A tyrosine on a loop, beside a patch of largely hydrophobic strand residues, is the landmark of this site on the putative K+ uptake protein TrkA from Campylobacterales. The binder was a helical miniprotein of 65 residues. All structures and binding outcomes here were computed, and none was measured.

Target sequence: MKTYAVLGLGKFGGHVAHGLLENGEQVIAVDINEESTKPFKGICDNLFIIDTTDINALRDTGIGSVDTAIVSIGQNVEASILSVMALKEIGVGEVIAKASTLIHGKILSKIGTDRVIYPERDAAKRLVKGLSFNPNLEVIDITNSMKIVRLNVGHAHHDITAQHFLSFFRADLKIVALKRANKWEYNADLALVLQDGDILLLFGHAKEVENFMSSKEILKFDK

Starting binder: MSSASEFKRYIEEMLEALLEDADPENAKRIKKLLNILRRTPDDDTEKLQKIYEAFAKMIIERFSQ

A model of the two together, with the target as the first chain:
């Protein structure tokens, strides 16, 4: 059984607290505004109206014993930062914090936040990815500069080597793995013979993926 | 350069590229793999394969979340 704290019961934090409670988890729920706490009366046993930047008030809630604290104080960057600092001083094992801007997130990371999240940006990215989903060809961001290409090998490329296949694209991409018969195979051998139905994972720099995607051969992966 | 030396370089290039702007938690995992790789003899193909598999599994875990 894991215990959680949610600091800030606005739109995002409120949904987090509700979800954790629905899953049967133990939750300490905290907001400075009484109005934000009203939806949780009768469903959360550990509900507090406190200033989360006040370390002594936080200690008094029992928050020091939780496994994970989520800081969802969106509009007040100063309060967000001070609340994370208080949680780290108390010794909470894992602190997850919502950031409103990239610079806010960089500050949170530097002061010891274990995970920084950007709910609106991340949700928008997932929506856009779903709108343009191609089951035969997908580009996945790993870091800002590095990407994965996931592709389904079709009949057009069955029975050729990985080396021959890659030669169509004039891009420097590396093999990470191949999925065949629903099992991952970890093989970088370019002599590997591709089969219809294989899923191939390629790894490379964003520029090389751009070159890959500009090849005429990409048209063979249209849905 | 031997094919084993080429394979070691192949793995090294992927790990170095990924490390460049990895978040702190993933950077720690990548650095551990890089340290092991750099200490592995160029001709120890079995150990190089194990490092490659660890890298590939790390990638697969990340994009399935």
């Amino acid at each position: 059984m894991k215990t959680y704290a949610v600091l800030g019961l606005g739109k995002f934090g409120g949904h987090v607290a509700h979800g954790l409670l629905e899953n049967g988890e133990q939750v300490i729920a905290v907001d400075i505004n009484e109005e934000s706490t009203k939806p949780f009366k009768g469903i959360c046993d550990n509900l507090f109206i406190i200033d989360t930047t006040d370390i002594n008030a936080l200690r008094d809630t029992g928050i020091g014993s939780v496994d994970t604290a989520i800081v969802s104080i969106g509009q007040n960057v100063e309060a967000s930062i001070l609340s994370v600092m208080a949680l780290k001083e108390i010794g909470v094992g894992e602190v997850i914090a919502k950031a409103s801007t990239l610079i806010h997130g960089k500050i949170l990371s530097k002061i010891g936040t274990d995970r920084v999240i950007y709910p609106e940006r991340d949700a928008a990215k997932r929506l856009v990815k779903g709108l343009s989903f191609n089951p035969n060809l997908e580009v996945i961001d790993i870091t800002n500069s590095m990407k994965i290409v996931r592709l389904n090998v079709g009949h057009a490329h069955h029975d050729i080597t990985a080396q021959h296949f890659l030669s169509f694209f004039r891009a420097d991409l590396k093999i990470v793995a191949l999925k065949r018969a629903n099992k991952w195979e970890y093989n970088a051998d370019l002599a590997l013979v591709l089969q219809d139905g294989d899923i191939l994972l390629l790894f490379g720099h964003a520029k090389e993926v751009e070159n890959f995607m500009s090849s005429k051969e990409i048209l063979k992966f249209d849905k | 350069m031997s094919s084993a030396s080429e394979f070691k370089r192949y793995i090294e290039e992927m790990l170095e590229a990924l490390l460049e702007d990895a978040d702190p938690e993933n950077a720690k995992r990548i650095k551990k793999l890089l340290n092991i790789l750099r200490r592995t003899p160029d001709d120890d193909t079995e150990k190089l394969q194990k490092i490659y598999e660890a890298f590939a599994k790390m990638i697969i875990e990340r994009f399935s979340q």

Binder helix 3 lay across that tyrosine, the target's Tyr186, while helix 1 met the target's Lys174 and Phe203. All mutations below are in the binder, and the residues they contact are the target's.

## Variant 1: Tyr10Trp

Tyr10, in helix 1, rested against Lys174 and Ala188 and hydrogen-bonded to the Ile175 backbone. Against the target, Tyr10Trp made for a worse predicted binder. No reliable placement emerged. Tryptophan is bulkier and lacks the hydroxyl, so it probably could not reproduce that bond.

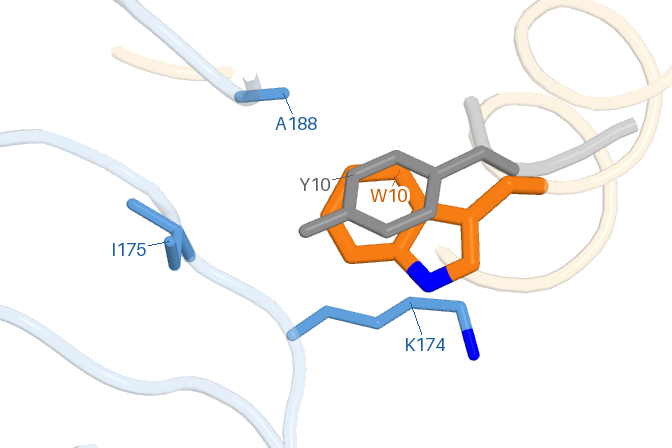
Tyr10Trp laid onto the earlier pose near Lys174, Ile175 and Ala188, with the old side chain gray, the new one orange and target residues blue. These views use one predicted model apiece and draw its polar contacts as dashes; the text follows the consensus of the predictions, so the two can differ.

## Variant 2: Met14Asp

Met14, in helix 1, lay against Lys174 and Phe203. In the model, Met14Asp seemed to hurt binding, and the docking became uncertain. A short, charged side chain is plausibly a poor cover for Phe203, even with a lysine nearby.

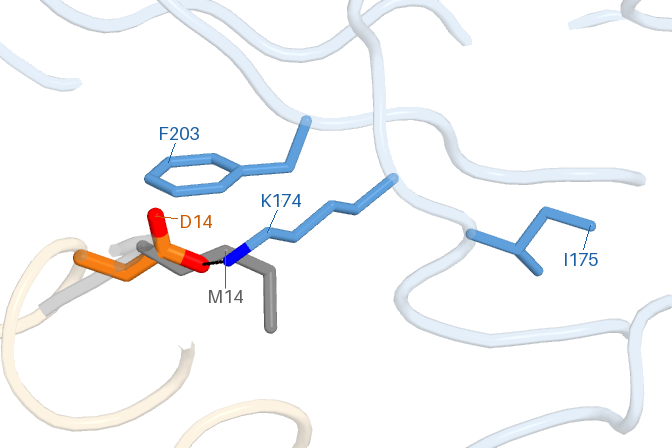
Met14Asp beside target Lys174, Ile175 and Phe203.

## Variant 3: Met14Lys, Leu18Phe, Phe55Leu

All three original residues touched Phe203; Met14 also met Lys174, Leu18 met Ile142, and Phe55, in helix 3, met Val176. The combination seemed to diminish predicted affinity sharply. It gave no dependable pose. Reshaping the hydrophobic cluster around Phe203 may have been responsible, but no one mutation could be blamed.

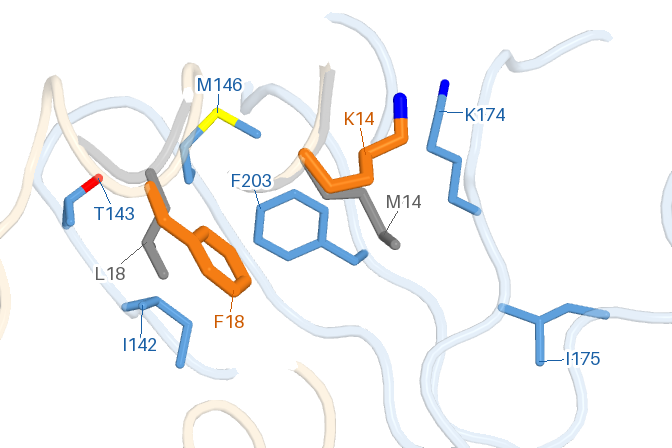
Leu18Phe and Met14Lys laid onto the earlier pose near target Ile142, Lys174 and Phe203.

## Variant 4: Leu48His

Leu48, in helix 3, had no consistent contact with the target. For Leu48His, computed binding was up, and this became the running best. The histidine made no lasting contact either, so the contacts did not explain the gain.

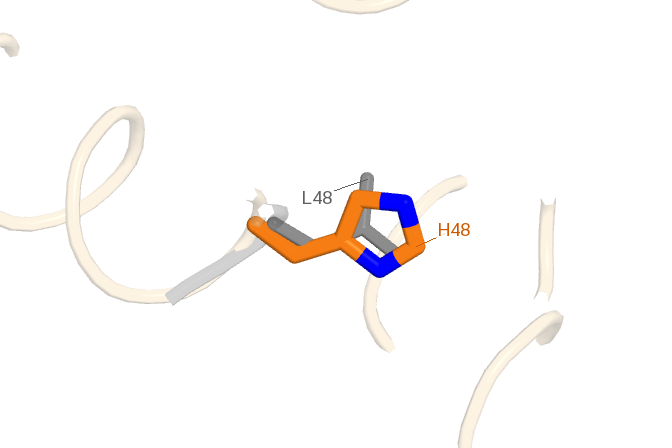
Leu48His, with no target residue close enough to draw.

## Variant 5: Glu53Asp

Glu53, in helix 3, leaned on Tyr186. Glu53Asp was predicted to be strongly affinity-lowering. Asp53 still touched Tyr186, and binder Asp21 gained contact with Thr143. However, the binder lost Glu13's salt bridge to Lys174, Gln49's hydrogen bond to the Tyr186 backbone and Tyr52's contact with Asn187. The shorter side chain, which is also less suited to a helix, may have shifted how the binder sat.

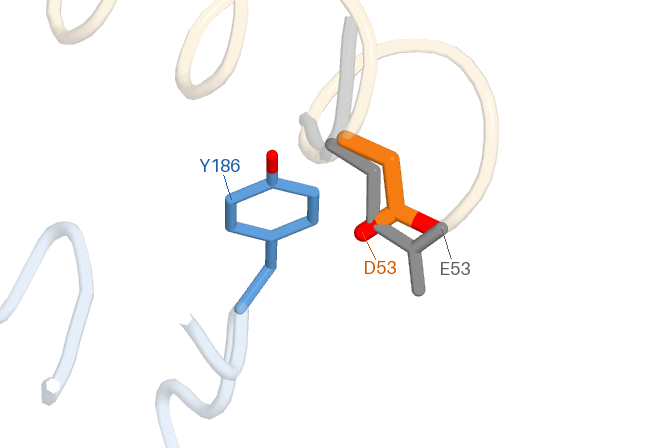
Glu53Asp beside target Tyr186, with the old binder laid onto the new pose.

## Variant 6: Leu18Glu, Gln49Ile, Phe63Ile

Leu18 touched Ile142, Met146 and Phe203, Gln49 bonded to the Tyr186 backbone, and Phe63, in helix 3, covered Ile140 and Leu201. Relative to the running best, these mutations made a far poorer predicted binder, with no trustworthy placement. Putting a charge among hydrophobic residues and removing a hydrogen-bonding amide were both plausible costs, though neither was isolated.

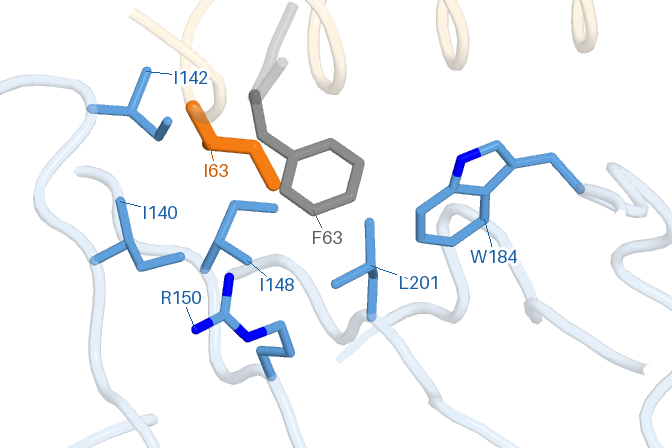
Phe63Ile near target Ile140, Ile148 and Leu201.

## Variant 7: Leu18Met

Leu18 sat in helix 1 against Ile142, Met146 and Phe203. Leu18Met made for a worse binder in the calculation. Methionine kept Ile142 and Phe203 but traded Met146 for Thr143, and binder Ala56 lost touch with Val176. Hydrophobicity alone was apparently insufficient, and leucine's branched shape may have fitted better.

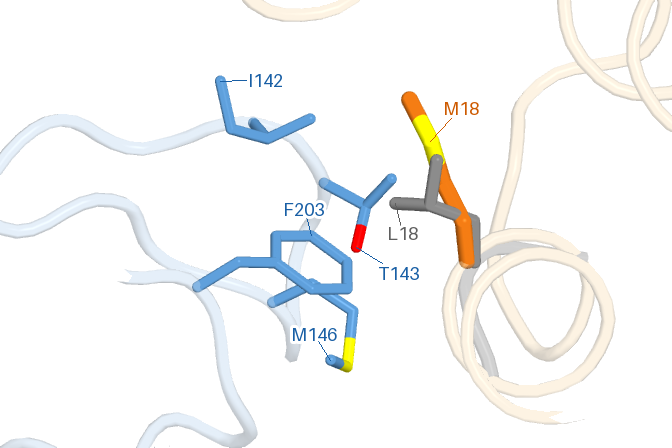
Leu18Met near target Ile142, Thr143, Met146 and Phe203, with the old binder laid onto the new pose.

## Variant 8: Ile60Phe

Ile60, in helix 3, nestled among Trp184, Tyr186 and Leu201. Ile60Phe seemed to hurt modelled binding badly, and the complex could not be placed with confidence. A rigid ring was probably too large for a space already bordered by aromatic side chains.

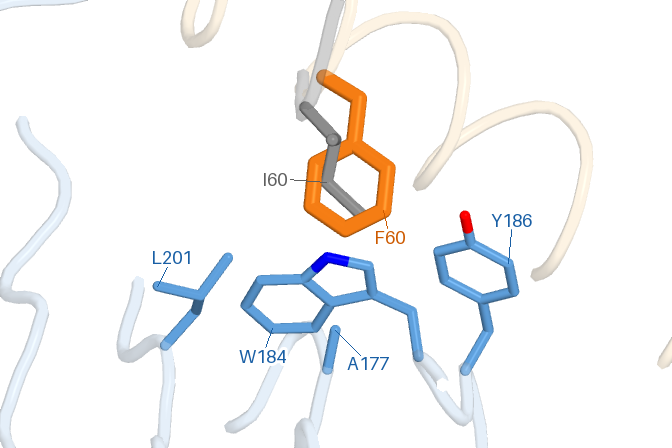
Ile60Phe among target Trp184, Tyr186 and Leu201.

## Variant 9: Tyr10Trp, Leu18Ala, Tyr52Phe

Tyr10 and Leu18 held the contacts described above. Tyr52, in helix 3, hydrogen-bonded to the backbone of Ile175 and Val176 and lay against Val176, Tyr186, Asn187 and Ala188. Together the mutations seemed to diminish expected affinity greatly. The pose was unresolved. Tyr10Trp had already fared poorly alone, and losing another hydroxyl and most of the leucine side chain may have compounded it.

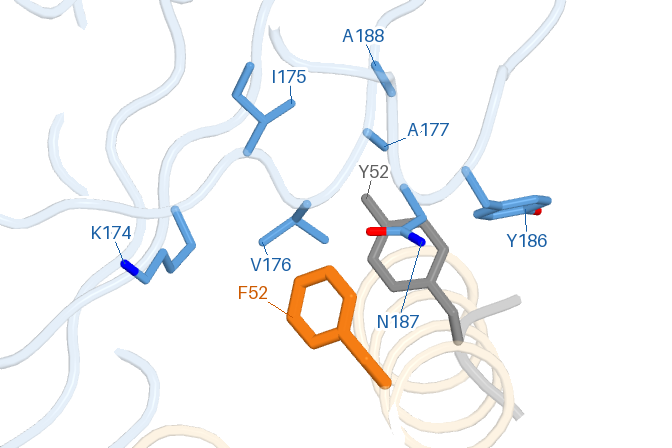
Tyr52Phe near target Ile175, Val176 and Tyr186.

## Variant 10: Tyr10Asp

Tyr10 spanned Lys174 and Ala188 and reached the Ile175 backbone. For Tyr10Asp, predicted binding was down. Aspartate only grazed Lys174, and binder Glu13 lost its salt bridge to that lysine, although Asp21 gained contact with Thr143. With both tryptophan and aspartate falling short, the position seemed to need tyrosine's pairing of ring and hydroxyl.

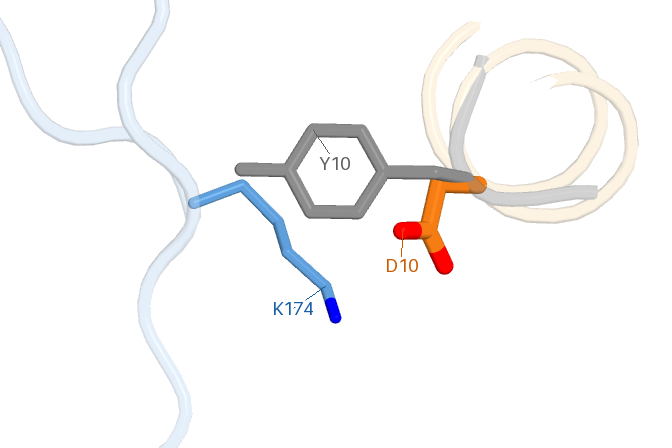
Tyr10Asp beside target Lys174, with the old binder laid onto the new pose.

## Variant 11: Ala17Met, Asp21Glu, Ile59Phe

Ala17, in helix 1, touched Met146. Asp21, in the following loop, hydrogen-bonded to Thr143 and Ser145 and to the backbone of Asn144 and Ser145. Ile59, in helix 3, met Ile148 and Val176. The variant was computed to be strongly affinity-lowering and found no convincing pose. Every replacement was larger, so crowding was plausible, though its source was unclear.

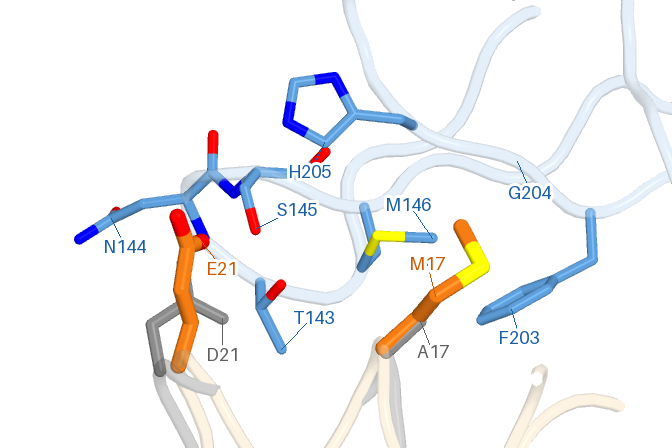
Asp21Glu and Ala17Met laid onto the earlier pose near target Thr143, Asn144, Ser145 and Met146.

## Variant 12: Asp21Ser

Asp21 hydrogen-bonded into the target loop running from Thr143 to Ser145. Relative to the running best, Asp21Ser made a much poorer predicted binder. Its position on the target was uncertain. A short, neutral hydroxyl probably could not replace a carboxylate that accepts hydrogen bonds from several directions.

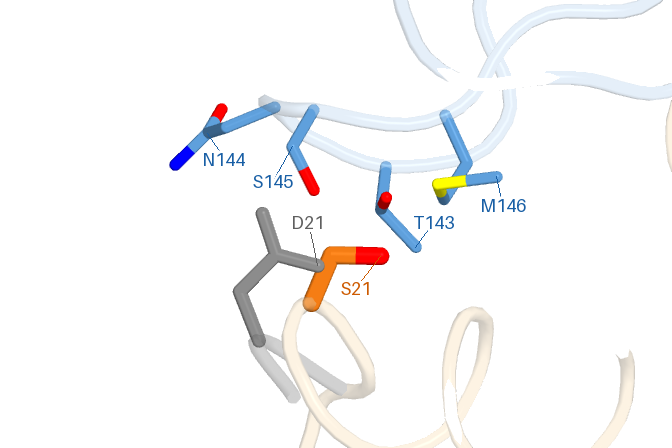
Asp21Ser laid onto the earlier pose near target Thr143, Asn144 and Ser145.

## Variant 13: Phe63Met

Phe63, near the end of helix 3, rested against Ile140 and Leu201. Phe63Met made for a far better predicted binder and was carried forward alongside Leu48His. Methionine touched the same residues, so the contacts alone did not account for the gain. Its flexible, unbranched chain may have settled into the patch more easily than a ring.

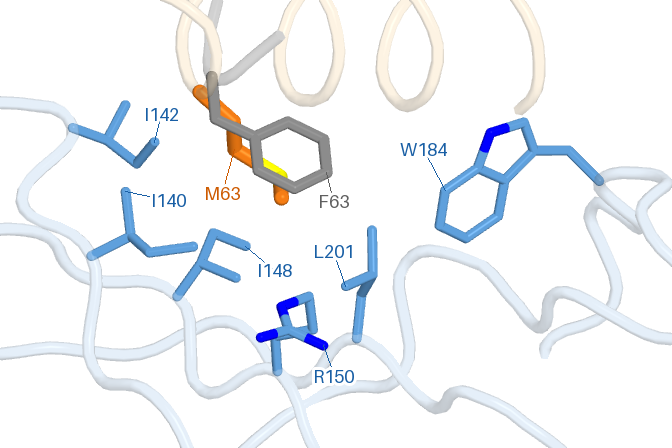
Phe63Met near target Ile140, Ile148 and Leu201.

## Variant 14: Ala17Gly, Asp23Glu, Arg62Ile

Ala17 touched Met146, and the loop residue Asp23 had no regular partner. Arg62, in helix 3, lay against Ile142 and bonded to its backbone. The set seemed to help computed binding, and all three mutations joined the running best.

Gly17 just brushed Ser145 and Met146, Glu23 skimmed Val116, and Ile62 kept the Ile142 contact without the hydrogen bond. Binder Asp21 gave up its bonds to Thr143 and the Asn144 backbone and rested against Asn144 instead. A hydrophobic partner may have suited Ile142, but the credit could not be divided.

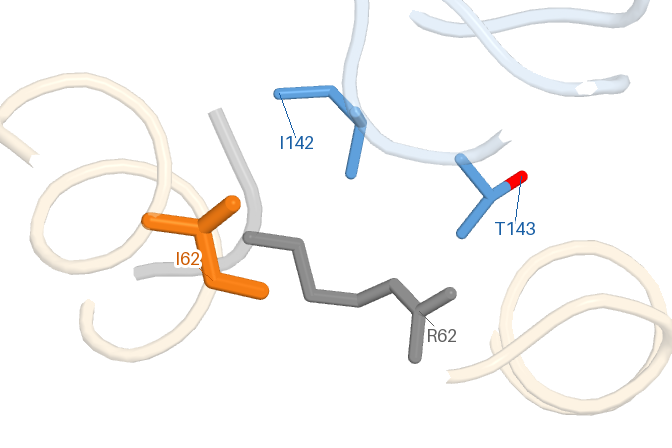
Arg62Ile beside target Ile142 and Thr143.

## Variant 15: Gly17Glu, Glu20Gln, Tyr52Phe

In helix 1, Gly17 lightly touched Ser145 and Met146, and Glu20 grazed Ser145. Tyr52 bonded to the Ile175 and Val176 backbone. The trio seemed to diminish predicted affinity and was dropped.

Glu17 lay against Met146, Gln20 had no stable contact, and Phe52 kept the ring contacts but lost the hydrogen bonds. Elsewhere, binder Asp21 regained its Thr143 bond but left Asn144, Glu13 no longer lay against Lys174, and Ala56 left Val176. The missing hydroxyl was a likely cost, though Tyr52Phe was never tried alone.

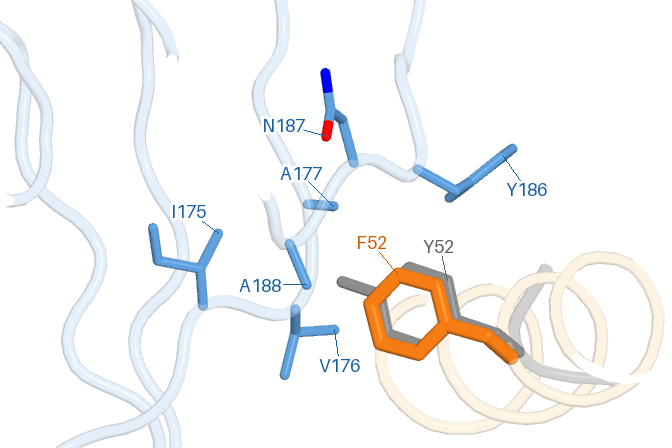
Tyr52Phe near target Ile175, Val176 and Tyr186.

## The final design and what the site favors

The best design was variant 14, carrying Ala17Gly, Asp23Glu, Leu48His, Arg62Ile and Phe63Met. It was predicted to bind far better than the start, with a confidently modelled interface.

Final binder: MSSASEFKRYIEEMLEGLLEDAEPENAKRIKKLLNILRRTPDDDTEKHQKIYEAFAKMIIEIMSQ

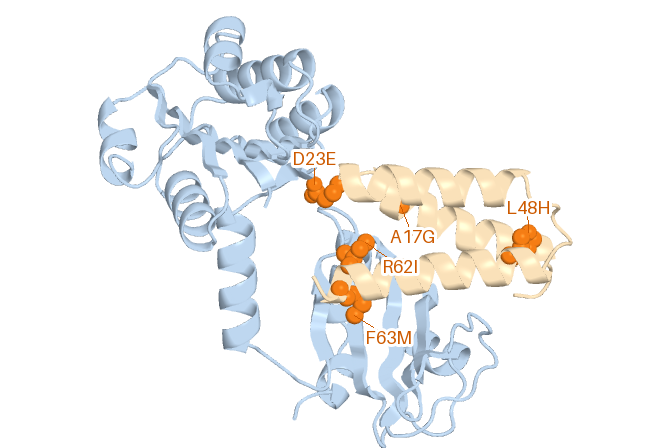
The final complex, with the target pale blue, the binder pale orange and side chains that differ from the start as orange spheres.

The predictions favored a closely fitted hydrophobic center. Binder Met14, Leu18, Phe55 and Ile59 covered the target's Phe203, and Ile60 fitted against Trp184 and Leu201. Flexible methionine at position 63 suited Ile140, Ile148 and Leu201. His48 was also favored, for no evident reason, as was the set of Gly17, Glu23 and Ile62.

Around that center, the predictions favored keeping the polar anchors: tyrosines at binder positions 10 and 52 for the target backbone around Ile175, aspartate at 21 for the Ser145 loop, and glutamate at 53 against Tyr186. Binder Glu13 and Glu25 formed salt bridges with Lys174 and Arg115, though neither was mutated. The changes to avoid, by these predictions, were charge beside Phe203, a ring at position 60, shorter side chains at 21 or 53, and loss of the tyrosine hydroxyls.